The target was a putative uroporphyrin-III C-methyltransferase from Lactobacillales, possibly a single domain of that protein. The site lay where a helix and a neighboring stretch of loop present a mixture of charged and nonpolar side chains. The binder was a nanobody, and residues are numbered sequentially along each chain, without an antibody numbering scheme.

Target sequence: MTKIKLVRIYEHEQPAGYRILVDRLWPRGKSKKDANLDEWVKEIGPSTELRKWFNHDDTKYPEFRQKYIAELEHNPVTVSFVTRVKDELAKQDVLFLYGAKNKEHNQAVVLKEYVEQRL

Starting nanobody: QVQLVETGGGLVQPGGSLRLSCAASGFDFEGSVMGWARQVPGKGLEWVSYINLNGKTDYQDSVKGRFTISRDNAKSTVYLQMNSLKPEDTAVYYCATGLFGPSSPFGMGSWGQGTQVTVSS

Every structure and outcome described here was computed, and none was measured in a laboratory.

## Trial 1: Position 99

Leu99Tyr, in CDR3, was predicted to be deleterious. Leucine had nestled among the target's Val41, Ser80, Phe81 and Arg84. Tyrosine hydrogen-bonded to Arg84 but left the other residues, and the binder's Tyr50 and Met108 lost hydrogen bonds too. The largely nonpolar recess probably suited a compact aliphatic group better than a long, rigid ring. The starting design remained the running best.

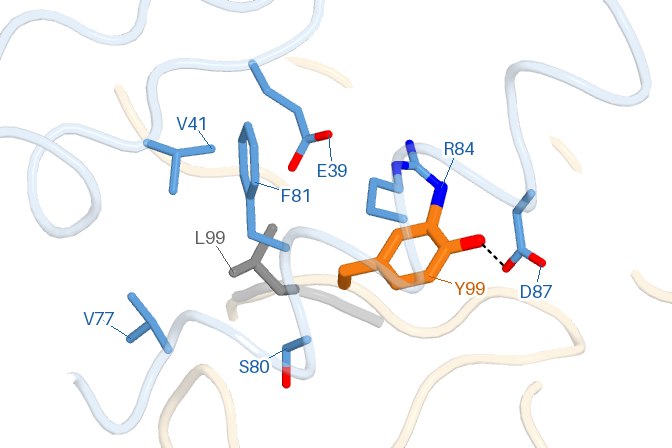
Leu99Tyr beside the target's Val41, Phe81 and Arg84, with the old side chain gray, the new one orange and target residues blue. Dashes in these pictures mark polar contacts in a single prediction; the description keeps to bonds found in a majority of the models.

## Trial 2: Positions 53 and 108

Leu53Lys + Met108Val produced a large predicted loss and was discarded. Leu53, in CDR2, had rested against the target's Leu37, Asp38 and Glu39, with a hydrogen bond between its backbone and that of Asp38. Met108, in CDR3, had covered the target's Pro76, Val77 and Ser80. The variant could not be placed reliably, so neither change could be blamed individually.

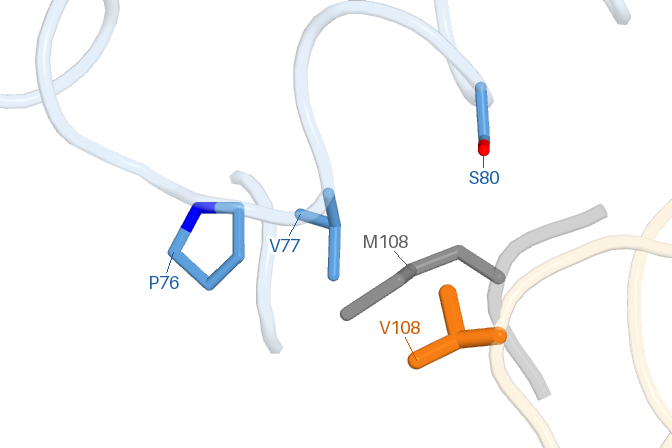
Met108Val near the target's Pro76, Val77 and Ser80, with the variant laid onto the earlier pose.

## Trial 3: Positions 50 and 101

The calculation was indifferent to Tyr50Val + Gly101Tyr, and the pair was not kept. Valine gave up the hydrogen bonds from CDR2's Tyr50 to the target's Arg84, Glu88 and Lys91. In CDR3, where glycine had only grazed the target's Asp87, Tyr101 formed a backbone hydrogen bond to Arg84. Either the effects offset each other or the Tyr50 bonds contributed little.

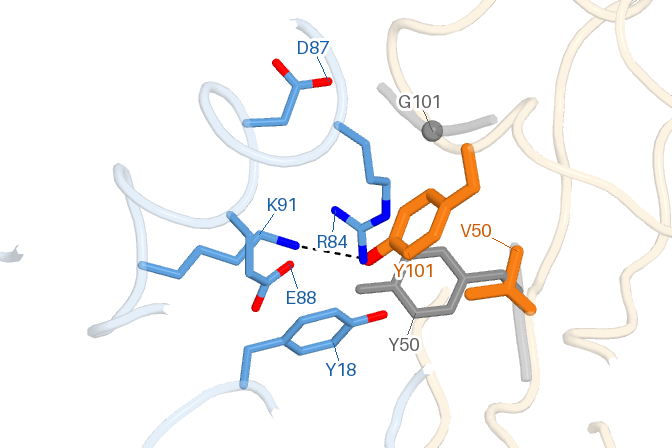
Tyr50Val + Gly101Tyr near the target's Arg84, Asp87, Glu88 and Lys91.

## Trial 4: Position 54

Asn54Val, in CDR2, was predicted to be neutral, leaving the running best unchanged. Asparagine had hydrogen-bonded to the target's Leu37 backbone and to Asp38, whereas valine simply leaned against Asn36. The binder's Tyr50 also lost contacts. Hydrogen bonds at an exposed edge compete with water, which may explain why losing them cost so little.

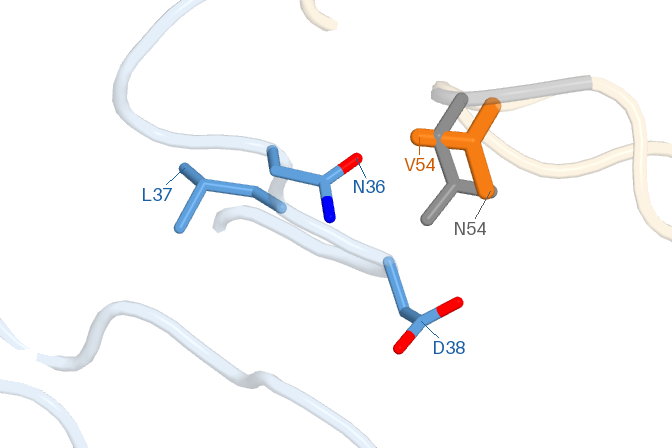
Asn54Val alongside the target's Asn36, Leu37 and Asp38.

## Trial 5: Position 31

Gly31Leu, in CDR1, gave a predicted gain and became the running best. Glycine had hardly reached the target's Lys32 and Trp40, but leucine settled against both and against Trp26. Burying a nonpolar side chain between tryptophan rings and the aliphatic part of a lysine likely outweighed the accompanying loss of the salt bridge from the binder's Asp28 to Lys32.

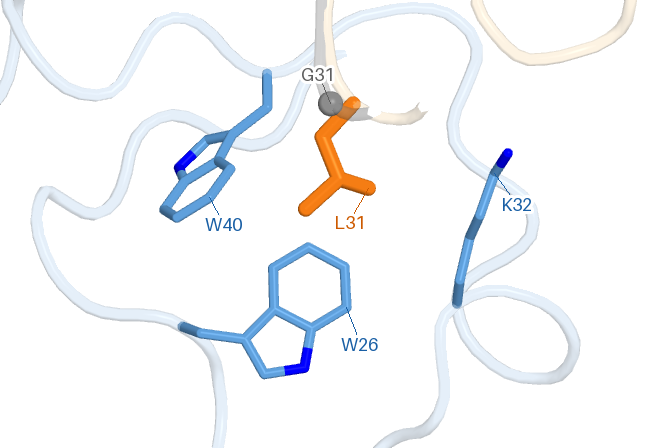
Gly31Leu with the target's Trp26, Lys32 and Trp40.

## Trial 6: Position 53

Leu53Met had no appreciable predicted effect, so leucine stayed. Methionine reproduced the contacts with the target's Leu37, Asp38 and Glu39, including the backbone hydrogen bond. A nonpolar side chain of similar size apparently served equally well.

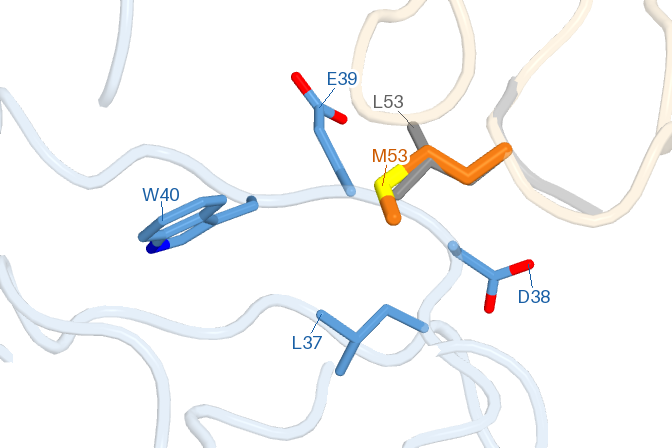
Leu53Met beside the target's Leu37, Asp38, Glu39 and Trp40.

## Trial 7: Positions 50 and 53

Tyr50Val + Leu53Glu was strongly disfavored by the calculation and was dropped. No dependable binding arrangement emerged. Because Val50 had been tolerated in trial 3, albeit with a different partner, suspicion fell on Glu53. Repulsion from the target's Asp38 and Glu39 was possible, but the Lys53 variant had also fared badly. The cost of burying either charge would fit both results, although neither change was tested alone.

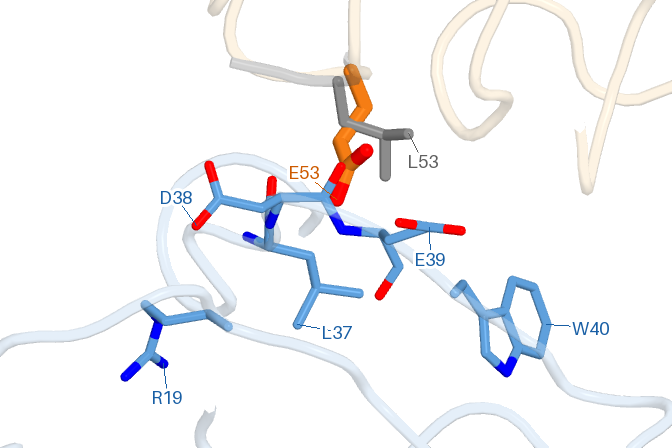
Leu53Glu near the target's Leu37, Asp38 and Glu39, with the variant laid onto the earlier pose.

## Trial 8: Positions 30 and 101

The predicted effect of Glu30Asp + Gly101Ser was positive, and both changes were carried forward. In CDR1, the shorter Asp30 preserved the salt bridge to the target's Lys32, and the binder's Asp28 regained its own. Ser101 supplied a hydroxyl that hydrogen-bonded to the target's Asp87, while the binder's Tyr50 lost its bonds to Arg84 and Lys91. The gain could have come from either change or both.

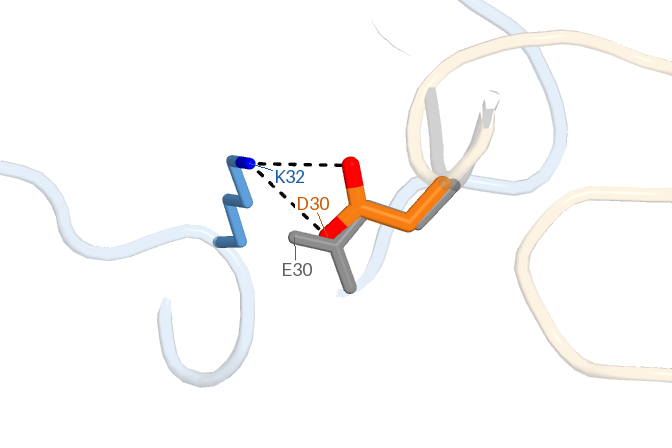
Glu30Asp next to the target's Lys32.

## Trial 9: Positions 54 and 58

Asn54Tyr + Asp58Trp, both in CDR2, led to a predicted loss and was set aside. Tyr54 reached further than asparagine, hydrogen-bonding to the target backbone at Lys32, Asn36 and Leu37. Trp58, however, surrendered the salt bridge to the target's Lys91 and only brushed Tyr18. The binder's Asp28 and Asp30 also lost their salt bridges to Lys32. The new contacts seemingly did not repay the lost charge pairing.

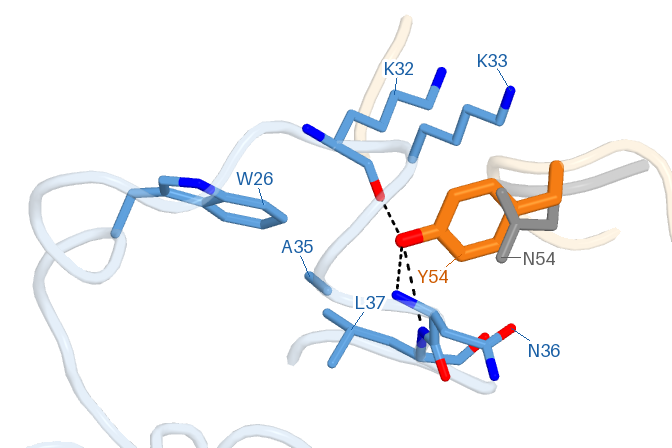
Asn54Tyr near the target's Lys32, Asn36 and Leu37, with the old binder laid onto the new pose.

## Trial 10: Positions 30 and 106

For Asp30Gly + Phe106Leu the predicted effect was negative, and the running best stood. Glycine removed the carboxylate that had paired with the target's Lys32. In CDR3, Phe106 had only skimmed the target's Ser80, and leucine made no consistent contact. The missing salt bridge was a plausible cause, but Phe106 might have supported its loop, since the binder's Ser103 lost its backbone hydrogen bond to Asp87.

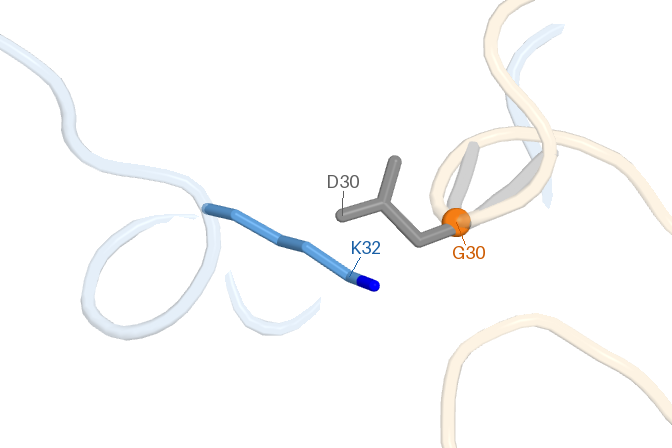
Asp30Gly next to the target's Lys32.

## Trial 11: Positions 99 and 101

Leu99Tyr + Ser101Ile was predicted to be highly deleterious and was rejected. Of leucine's contacts, Tyr99 retained only the target's Val41. Ile101, lacking a hydroxyl, exchanged the hydrogen bond to Asp87 for contact with the target's Ser80 and Thr83. The binder's Phe100 and Ser103 lost backbone hydrogen bonds as well, suggesting that CDR3 sat less securely on the helix.

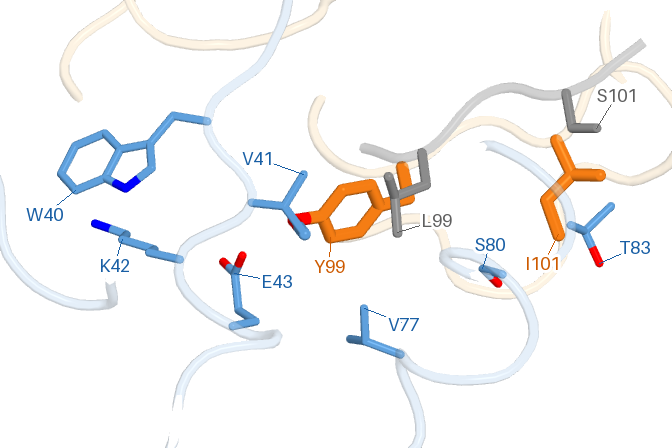
Leu99Tyr + Ser101Ile near the target's Val41, Ser80 and Thr83.

## Trial 12: Positions 54 and 102

Asn54Ile + Pro102Asn was neither favored nor disfavored, and was not adopted. Isoleucine gave up hydrogen bonds to the target's Asn36 and Leu37, while Asn102, in CDR3, loosened the contact proline had made with Asp87. The contacts alone did not explain the tolerance, though it echoed trial 4.

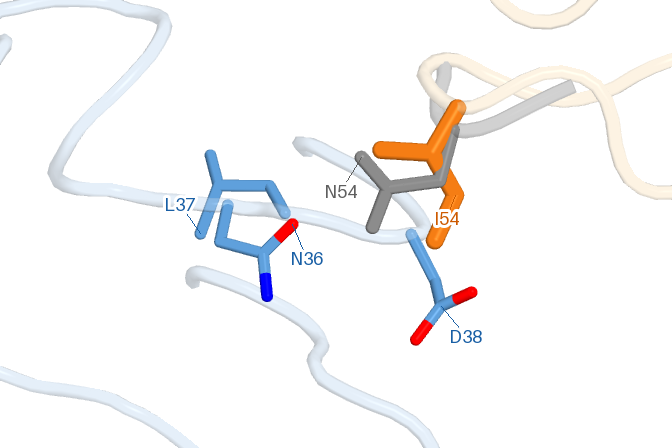
Asn54Ile alongside the target's Asn36, Leu37 and Asp38.

## Trial 13: Positions 52 and 99

The calculation disfavored Asn52Arg + Leu99Gly, so neither change was retained. In CDR2, Arg52 replaced hydrogen bonds to the target's Tyr18 and Asp38 with a salt bridge to Asp38. Gly99 vacated the recess by Val41 and Phe81, and the binder's Asp28 and Asp58 lost their salt bridges. The emptied recess probably contributed, although arginine's share was unknown.

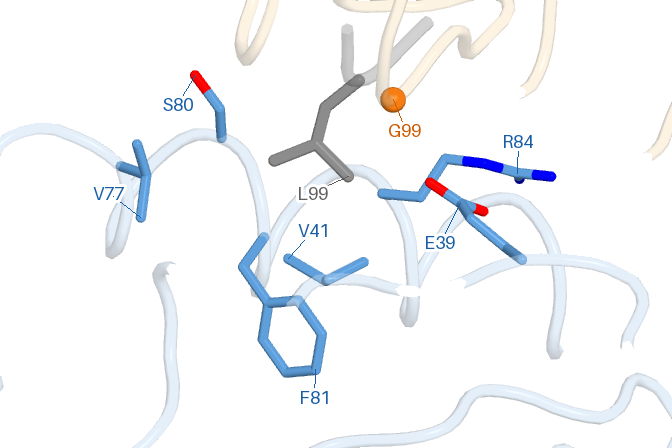
Leu99Gly among the target's Val41, Ser80, Phe81 and Arg84.

## Trial 14: Positions 52 and 108

Asn52Ser + Met108Ser was predicted to be beneficial and became the running best. Ser52 kept a hydrogen bond to the target's Asp38 and lay against Tyr18. Ser108 gave up methionine's contact with the target's Pro76 but stayed beside Val77 and hydrogen-bonded to Ser80. The binder's Tyr50 and Lys56 gained hydrogen bonds to Glu88 and the Gly17 backbone, respectively. Smaller side chains may have allowed a closer fit, but their contributions could not be separated.

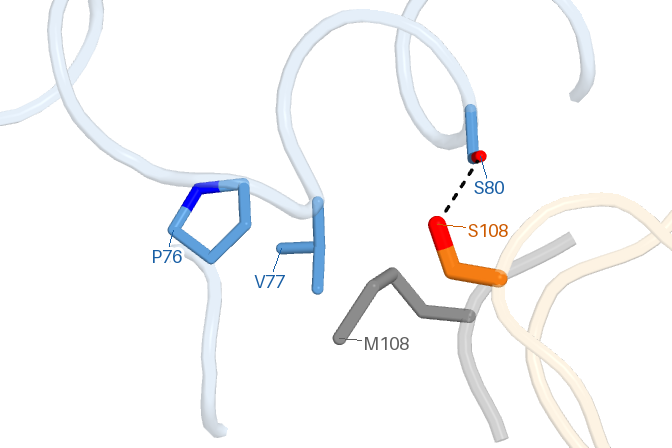
Met108Ser near the target's Pro76, Val77 and Ser80.

## Trial 15: Positions 30 and 99

A large predicted loss followed Asp30Gln + Leu99Tyr, and the pair was discarded. Gln30 still touched the target's Lys32 but carried no complementary charge. Tyr99 hydrogen-bonded to the target's Glu43 while abandoning Phe81 and Arg84. As in its earlier appearances, tyrosine failed to reproduce leucine's fit, although glutamine may have added to the penalty.

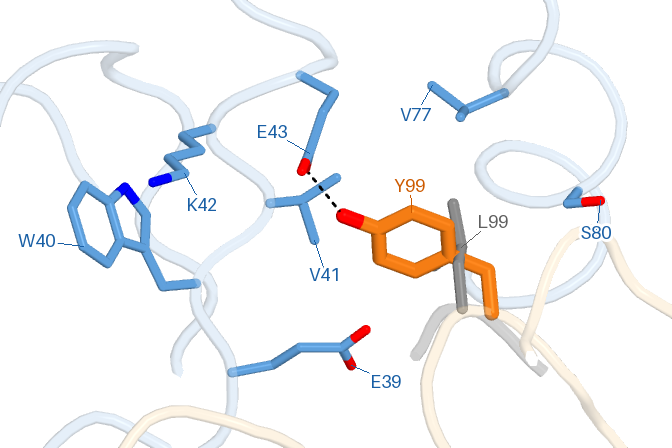
Leu99Tyr near the target's Val41, Glu43, Val77 and Ser80.

## Trial 16: Position 56

Lys56His, in CDR2, was neutral in the calculation, and lysine was kept. Histidine, shorter and mostly uncharged, lost the salt bridge to the target's Asp38 and the hydrogen bond to the Gly17 backbone. These peripheral interactions evidently added little, perhaps because water could replace them.

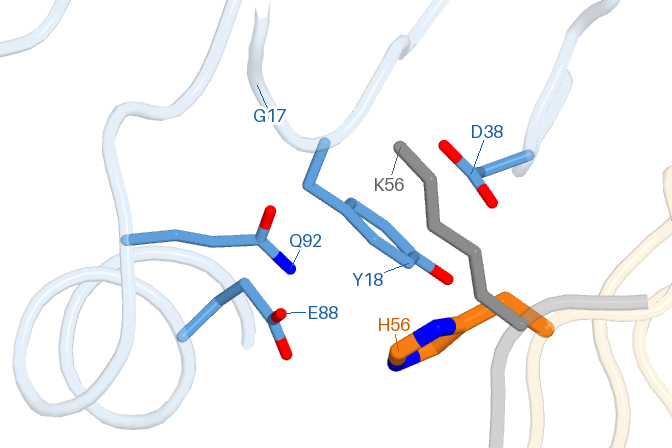
Lys56His near the target's Gly17, Tyr18 and Asp38.

## What the target wants

The best design came from trial 14 and carried Glu30Asp + Gly31Leu + Asn52Ser + Gly101Ser + Met108Ser. It was strongly favored over the start, and its interface was modelled with confidence.

Final nanobody: QVQLVETGGGLVQPGGSLRLSCAASGFDFDLSVMGWARQVPGKGLEWVSYISLNGKTDYQDSVKGRFTISRDNAKSTVYLQMNSLKPEDTAVYYCATGLFSPSSPFGSGSWGQGTQVTVSS

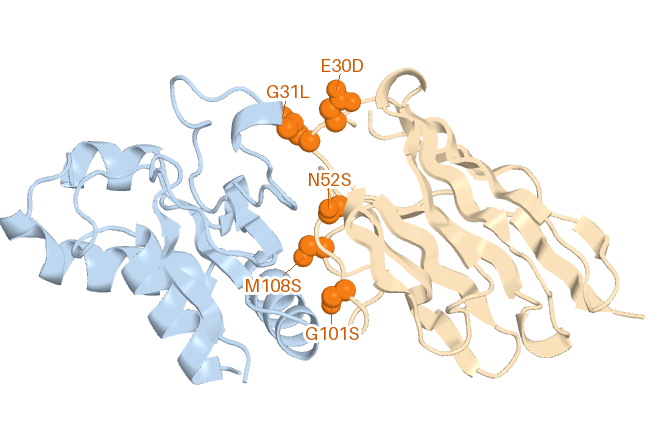
The final complex, with the target pale blue, the binder pale orange and the side chains that differ from the start shown as orange spheres.

The predictions favored nonpolar anchors of moderate size in each binder loop: leucine at 31 against the target's Trp26 and Trp40, leucine or methionine at 53 beside Leu37, and leucine at 99 by Val41 and Phe81. Around these, they favored aspartate at 30 near the target's Lys32 and serines at 52, 101 and 108, hydrogen-bonding to Asp38, Asp87 and Ser80, although these changes were tested only in pairs. Asp58, opposite the target's Lys91, also appeared worth keeping.

Binder positions 54 and 56 tolerated some substitutions that removed polar contacts. The calculations argued most directly against tyrosine at 99 and, from paired changes, against glycine there, a charge at 53 and removal of the acid at 30. Overall, they did not favor new polar contacts obtained at the expense of a well-seated nonpolar side chain.